# Fitting a nanobody to the aromatic face of a DUF1905 protein

Exposed tryptophans and phenylalanines offer a binder plenty of nonpolar surface, but their rigid rings make an uneven surface to cover. On this target, a DUF1905 domain-containing protein from Actinomycetota, such rings sit on strands bordered by lysines and arginines. A nanobody must fit the rings while accommodating the charges.

Target sequence: MSAVYSFDSELWEWTSKTSWFFLDVPESDADDIEERFGRSAAGFGSVRVEVTIGSSTWQTSIFPSKEKETYVLPVKKAIRTAEQLVAGSVARVELTVIID

Starting nanobody: QVQLVESGGGLVQPGGSLRLSCAASGFNLEDYDNYWVRQAPGKGPEWLSHMFVFFDETKYTDSVKGRFTISRDNAKNTLYLQMNSLKPDDTAVYYCVAIYAYDINKEYWGQGTQVTVSS

Computed backbone of the complex, before any changes:
């Protein structure tokens, strides 16, 4: 079983020891994902997903964030480079939940 | 070569404490989600604690919340589980698990360490 979500989101940077880049999942999509898949086997609320932005498709997780009050989606450098994304860029995201 | 090695298990009396260690090699634990998972005889795996790779967030399952503490020493590339107020029901093999945040096909498990809580 799979579920597909499509949305626009603005890339933002979070810096600790290294910089991480995230897209927020809109609240309505996040609520639906949490209701349908939030009890996944990996535990603790992260959800495994396949993501497409532009011509790039890869598999990662979305993570619950208390601060953002939604799921956040990390975007690795290879994808940011391929899709010419920087902090402040708006990306069109297609996100498919992985069941298995 | 990627490897996770748990240690620190053993026999302990109810009410006692143990500290488990999980030394990682071949990758940096701080780039991965880190978990402790246990499997008691005749039961399925129980995911106990999660140290998120981001945001200094940790979570615990209800059965261990308040008694167990996950921590990590990045300089030693080692994950820890401090277990206090141990009960016979905590008897299990304990595993550390690392899952890469950017690519979930990179999921690594240790071989486990036995914890036995008995009089």

All structures and effects on binding here are computed, not measured. Numbering is sequential along each chain, with no antibody scheme. Mutations are always in the nanobody, and each candidate is built on and compared with the running best, initially the starting design.

## Y102F/E107F

This CDR3 pair gives a large predicted loss. Y102 originally lies against target W20, P74, V75 and K76, while E107 forms a salt bridge with target R48. The mutations remove a hydroxyl and a charge, but no reliable bound model emerges to show which matters.

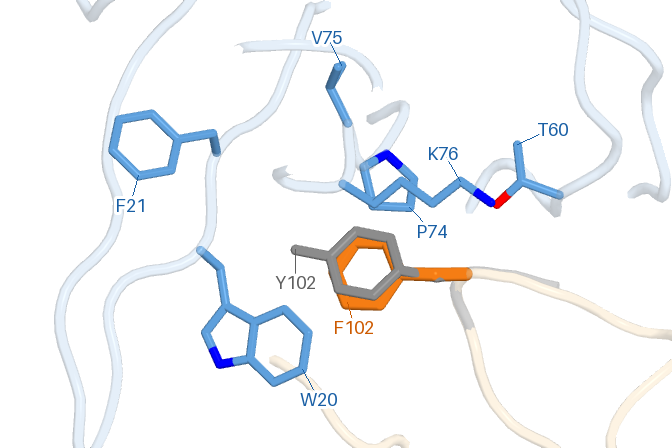
Y102F beside target W20, P74, V75 and K76, with the old side chain gray, the new one orange and target residues blue. Here and below, any dashes link polar atoms that lie close in one sampled model; the discussion ignores those that don't recur across predictions.

## D103E/I104V

These CDR3 mutations are predicted to be neutral. D103 only grazes target Q59, whereas the longer glutamate reaches target K76 for a salt bridge. Valine keeps isoleucine's contacts with target Q59 and T60 but loses R48. These effects may cancel, and the starting design stays.

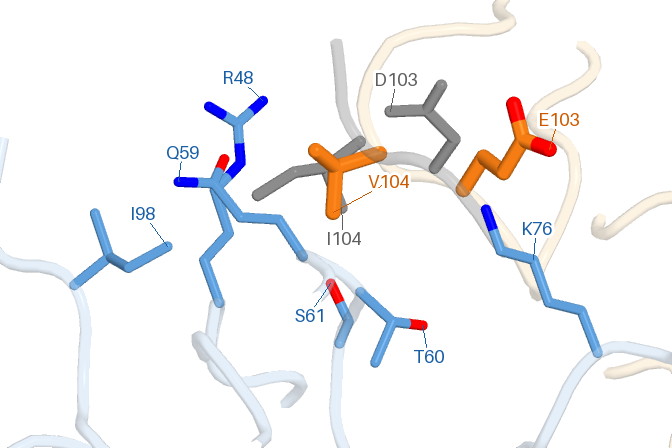
D103E/I104V near target R48, Q59, T60 and K76.

## F54M/Y102R

Predicted affinity decreases sharply. F54, in CDR2, normally nestles among target W14, W20, F22 and F63. This candidate removes both that ring and the one at 102, and puts a positive charge near target K76. Either mutation could be responsible, and the binding geometry is too uncertain to interpret.

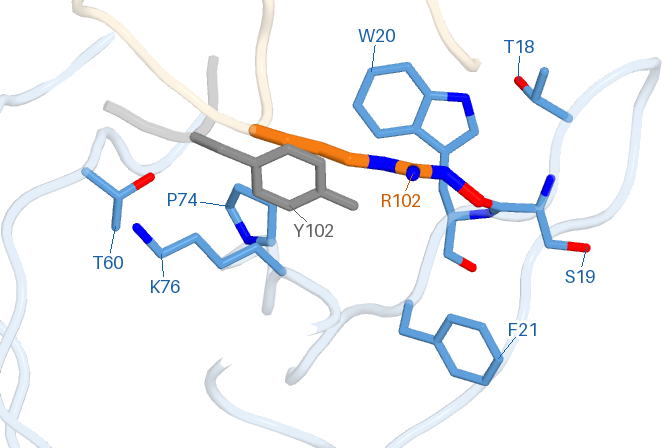
Y102R near target W20, P74 and K76.

## F54I/D103T

The pair is predicted to be strongly deleterious, again without a dependable model of the complex. Since D103 makes little contact, suspicion falls on position 54, where branched isoleucine may fit the target's rings poorly despite being hydrophobic.

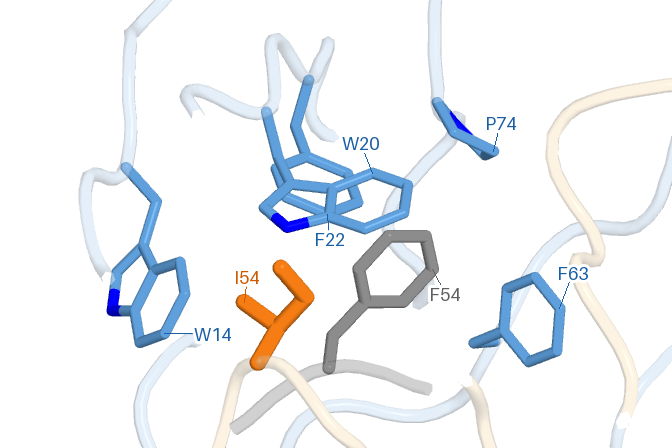
F54I among target W14, W20, F22 and F63.

## V53L/E107I

Predicted affinity decreases. In CDR2, leucine touches target W20 just as valine does. Isoleucine at 107 gives up the salt bridge to target R48 and finds no lasting replacement, which is the more visible cost, though it is not tested alone.

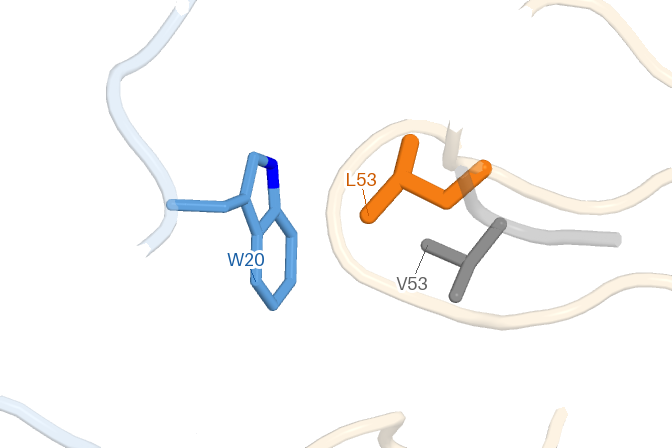
V53L next to target W20.

## D33N/F55L

Together these are predicted to be beneficial, and the candidate becomes the running best. In CDR1, residue 33 loses its charge and most of its contact with target F63. In CDR2, F55 touches target W12, W14, F22 and V72, while leucine touches W14 and E67. Nanobody E30 also loses its salt bridge to target K17. These sparser contacts do not explain the gain, although removing a charge beside an aromatic ring may lower the cost of shedding water.

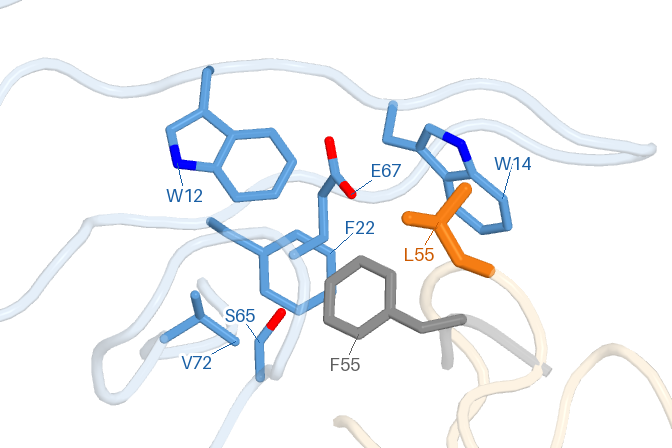
F55L near target W12, W14, F22, E67 and V72.

## F52M/I104V

Predicted affinity increases, and both mutations are carried forward. In CDR2, F52 contacts target F63 and V72, whereas methionine only brushes F63 and P64. Nanobody F54 now gains contact with target F63, perhaps because its flexible neighbor leaves room. Valine at 104 meets target R48, Q59 and T60, where isoleucine in the preceding model meets only R48. I104V also appears in the neutral candidate, so its own contribution is unclear.

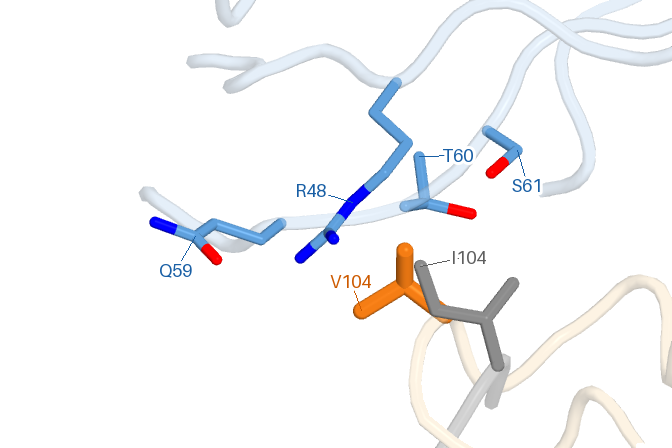
I104V beside target R48, Q59 and T60.

## N33D/L55F

Restoring these two starting residues is predicted to be very harmful. Aspartate settles against target F63 again. L55, by now touching target W12, W14, E67 and K68, gives way to a ring that keeps both tryptophans and turns toward F22, S65 and V72. Meanwhile, nanobody F54 loses target V72, and nanobody E57 loses its hydrogen bond to target S65. The larger side chain may crowd its neighbors.

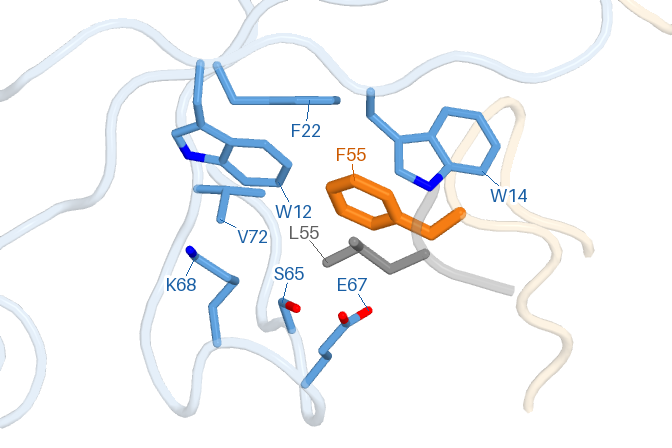
L55F near target W12, W14, F22, S65 and V72.

## E30S/L55F

The result is a predicted loss. Serine in CDR1 cannot maintain the salt bridge to target K17, which E30 has regained in the running best. Phenylalanine again reaches target F22 and V72, with the same losses at nanobody F54 and E57. The repetition suggests that leucine suits position 55 better, although neither candidate isolates it.

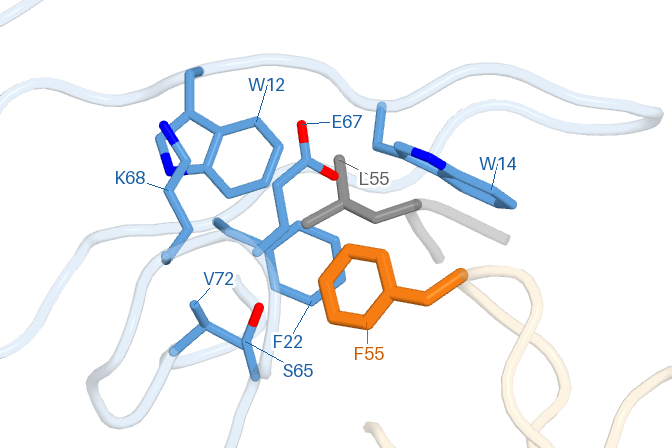
L55F with target W14, F22, E67 and V72.

## D31Q/L55N

Predicted affinity decreases steeply. In CDR1, D31 trades a salt bridge with target K17 for a glutamine contact with target W20. Asparagine at 55 retains target W14 and hydrogen-bonds to E67, but loses W12 and K68. Nanobody F54 also parts from target F63 and V72. The new hydrogen bond apparently cannot repay the lost charge pairing and nonpolar cover.

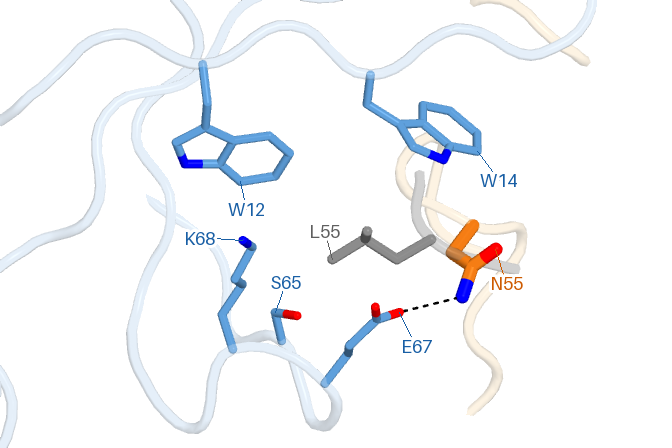
L55N near target W12, W14, E67 and K68.

## F54Q/V104L

These mutations are predicted to be highly deleterious, and the model cannot place the nanobody with confidence. Glutamine brings a polar amide to the spot F54 fills among target W14, F22, F63 and V72, a plausible cause. Leucine's extra bulk beside target R48, Q59 and T60 may also contribute.

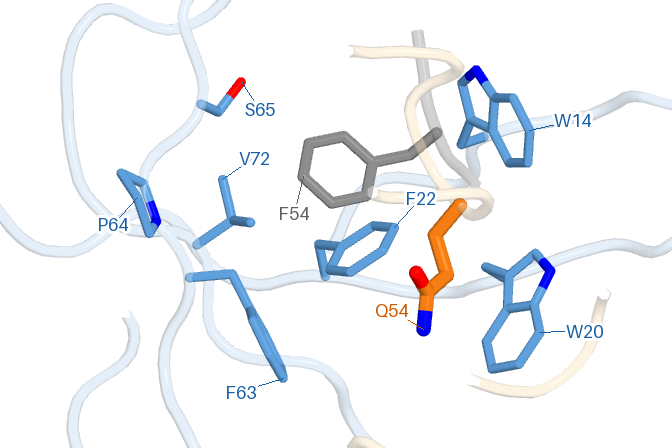
F54Q among target W14, F22, F63 and V72.

## Y102M

This single mutation causes a large predicted loss. Methionine still touches target W20, P74 and K76, but loses V75 and the hydrogen bond that Y102 makes to the target F21 backbone in the running best. A slender, flexible chain seems a poor substitute for a broad ring here.

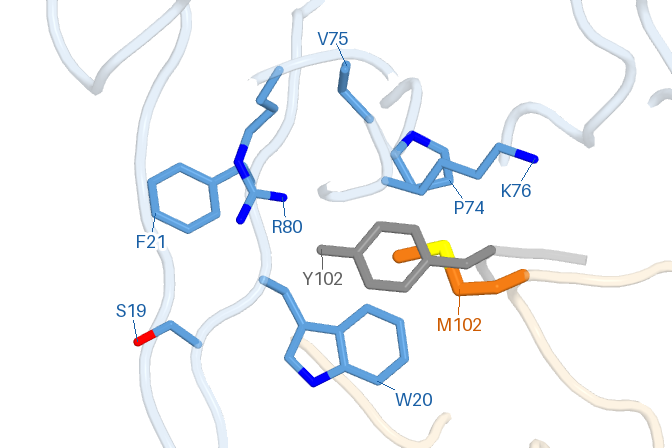
Y102M near target W20, F21, P74, V75 and K76.

## E57Q

Neutralizing this CDR2 residue is predicted to be harmful. E57 sits near the like-charged target E67, but it also hydrogen-bonds to target S65 and the backbone of K66 and E67. Glutamine bonds only to the backbone of target P64 and K66. The carboxylate's network is probably worth more than the repulsion costs.

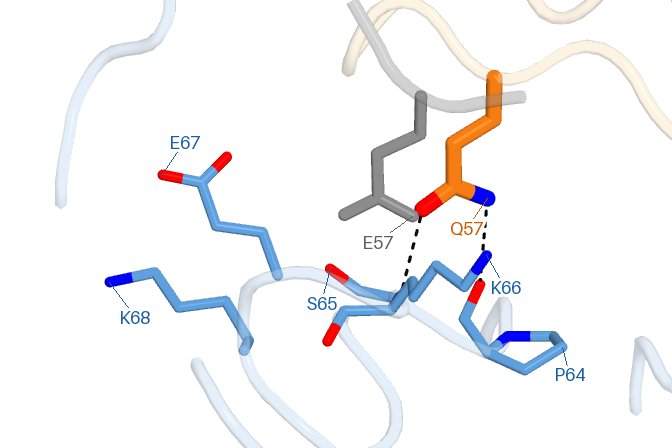
E57Q beside target P64, S65, K66 and E67.

## H50F/A101Y

A large decrease in predicted affinity follows. Position 50 in CDR2 still meets target F44, and position 101 in CDR3 still meets target W20, F63 and P74, so the added bulk finds no new partners. Framework W47 loses target F44 and G45, suggesting that one or both substitutions push the surfaces out of register.

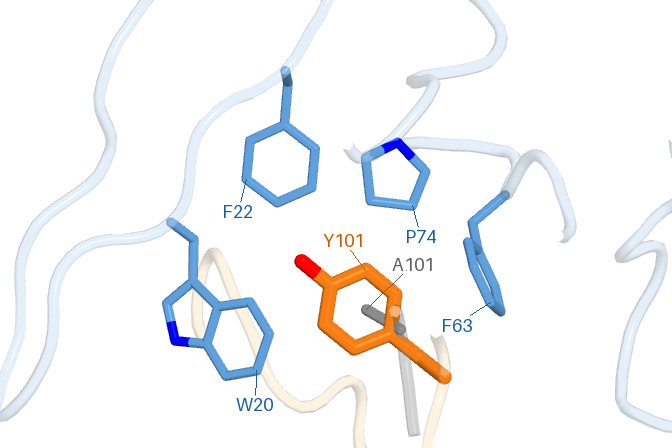
A101Y near target W20, F22, F63 and P74.

## Y102W

Tryptophan is predicted to be helpful and joins the running best. It keeps tyrosine's contacts with target W20, P74, V75 and K76, though not the hydrogen bond to F21. Elsewhere, nanobody K59 gains target K66, and nanobody I99 gains target G45. Together with the methionine result, this suggests that broad aromatic coverage matters more than that bond.

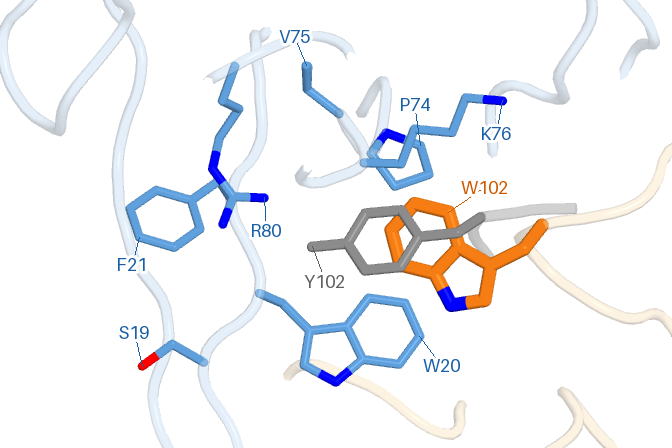
Y102W against target W20, P74, V75 and K76.

## F54Y

With one added hydroxyl, predicted affinity decreases. Tyrosine retains target W14, F22 and V72 but loses W20 and F63. The cluster appears to accommodate a plain phenyl ring better than one with a polar tip, consistent with the losses in every other candidate that replaces F54.

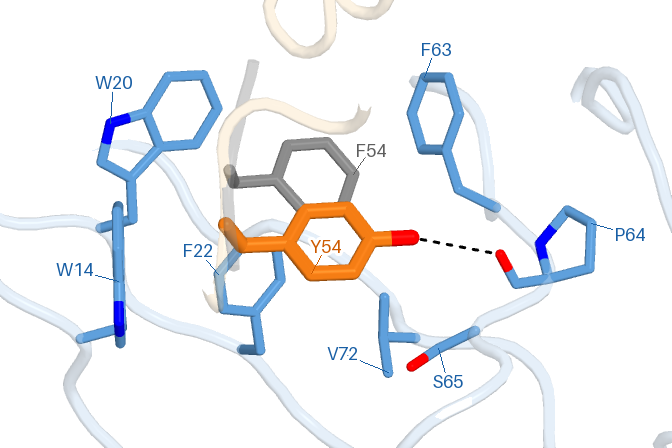
F54Y among target W14, W20, F22, F63 and V72.

## The resulting design

The overall best carries D33N/F52M/F55L/Y102W/I104V. It shows a large predicted gain over the start, and its interface is modelled with confidence.

Final nanobody: QVQLVESGGGLVQPGGSLRLSCAASGFNLEDYNNYWVRQAPGKGPEWLSHMMVFLDETKYTDSVKGRFTISRDNAKNTLYLQMNSLKPDDTAVYYCVAIYAWDVNKEYWGQGTQVTVSS

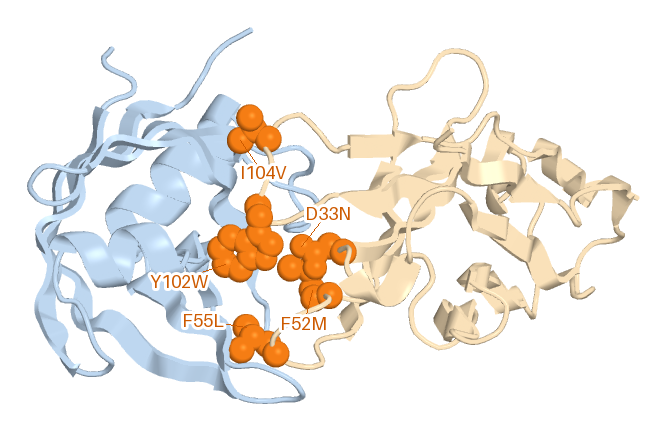
The final complex, with the target pale blue, the nanobody pale orange and the mutated side chains as orange spheres.

## What this target wants

The predictions favor two aromatic anchors on the binder: phenylalanine at 54, among target W14, W20, F22, F63 and V72, and tryptophan at 102, across target W20, P74, V75 and K76. Around them, the evidence from paired mutations favors more modest side chains: asparagine at 33 and methionine at 52 by target F63, leucine at 55 on target W12 and W14, alanine at 101, and valine at 104. Nanobody W47 and H50 cover target F44.

At the rim, the predictions favor keeping acidic residues. E57 hydrogen-bonds along target S65 to E67. With less direct support, E30 pairs with target K17, and E107 with a target arginine, R48 initially and R39 in the final model.

They disfavor polar or nonaromatic replacements at 54, a nonaromatic chain at 102, and combinations that add bulky rings beside the anchors or remove the rim's salt bridges.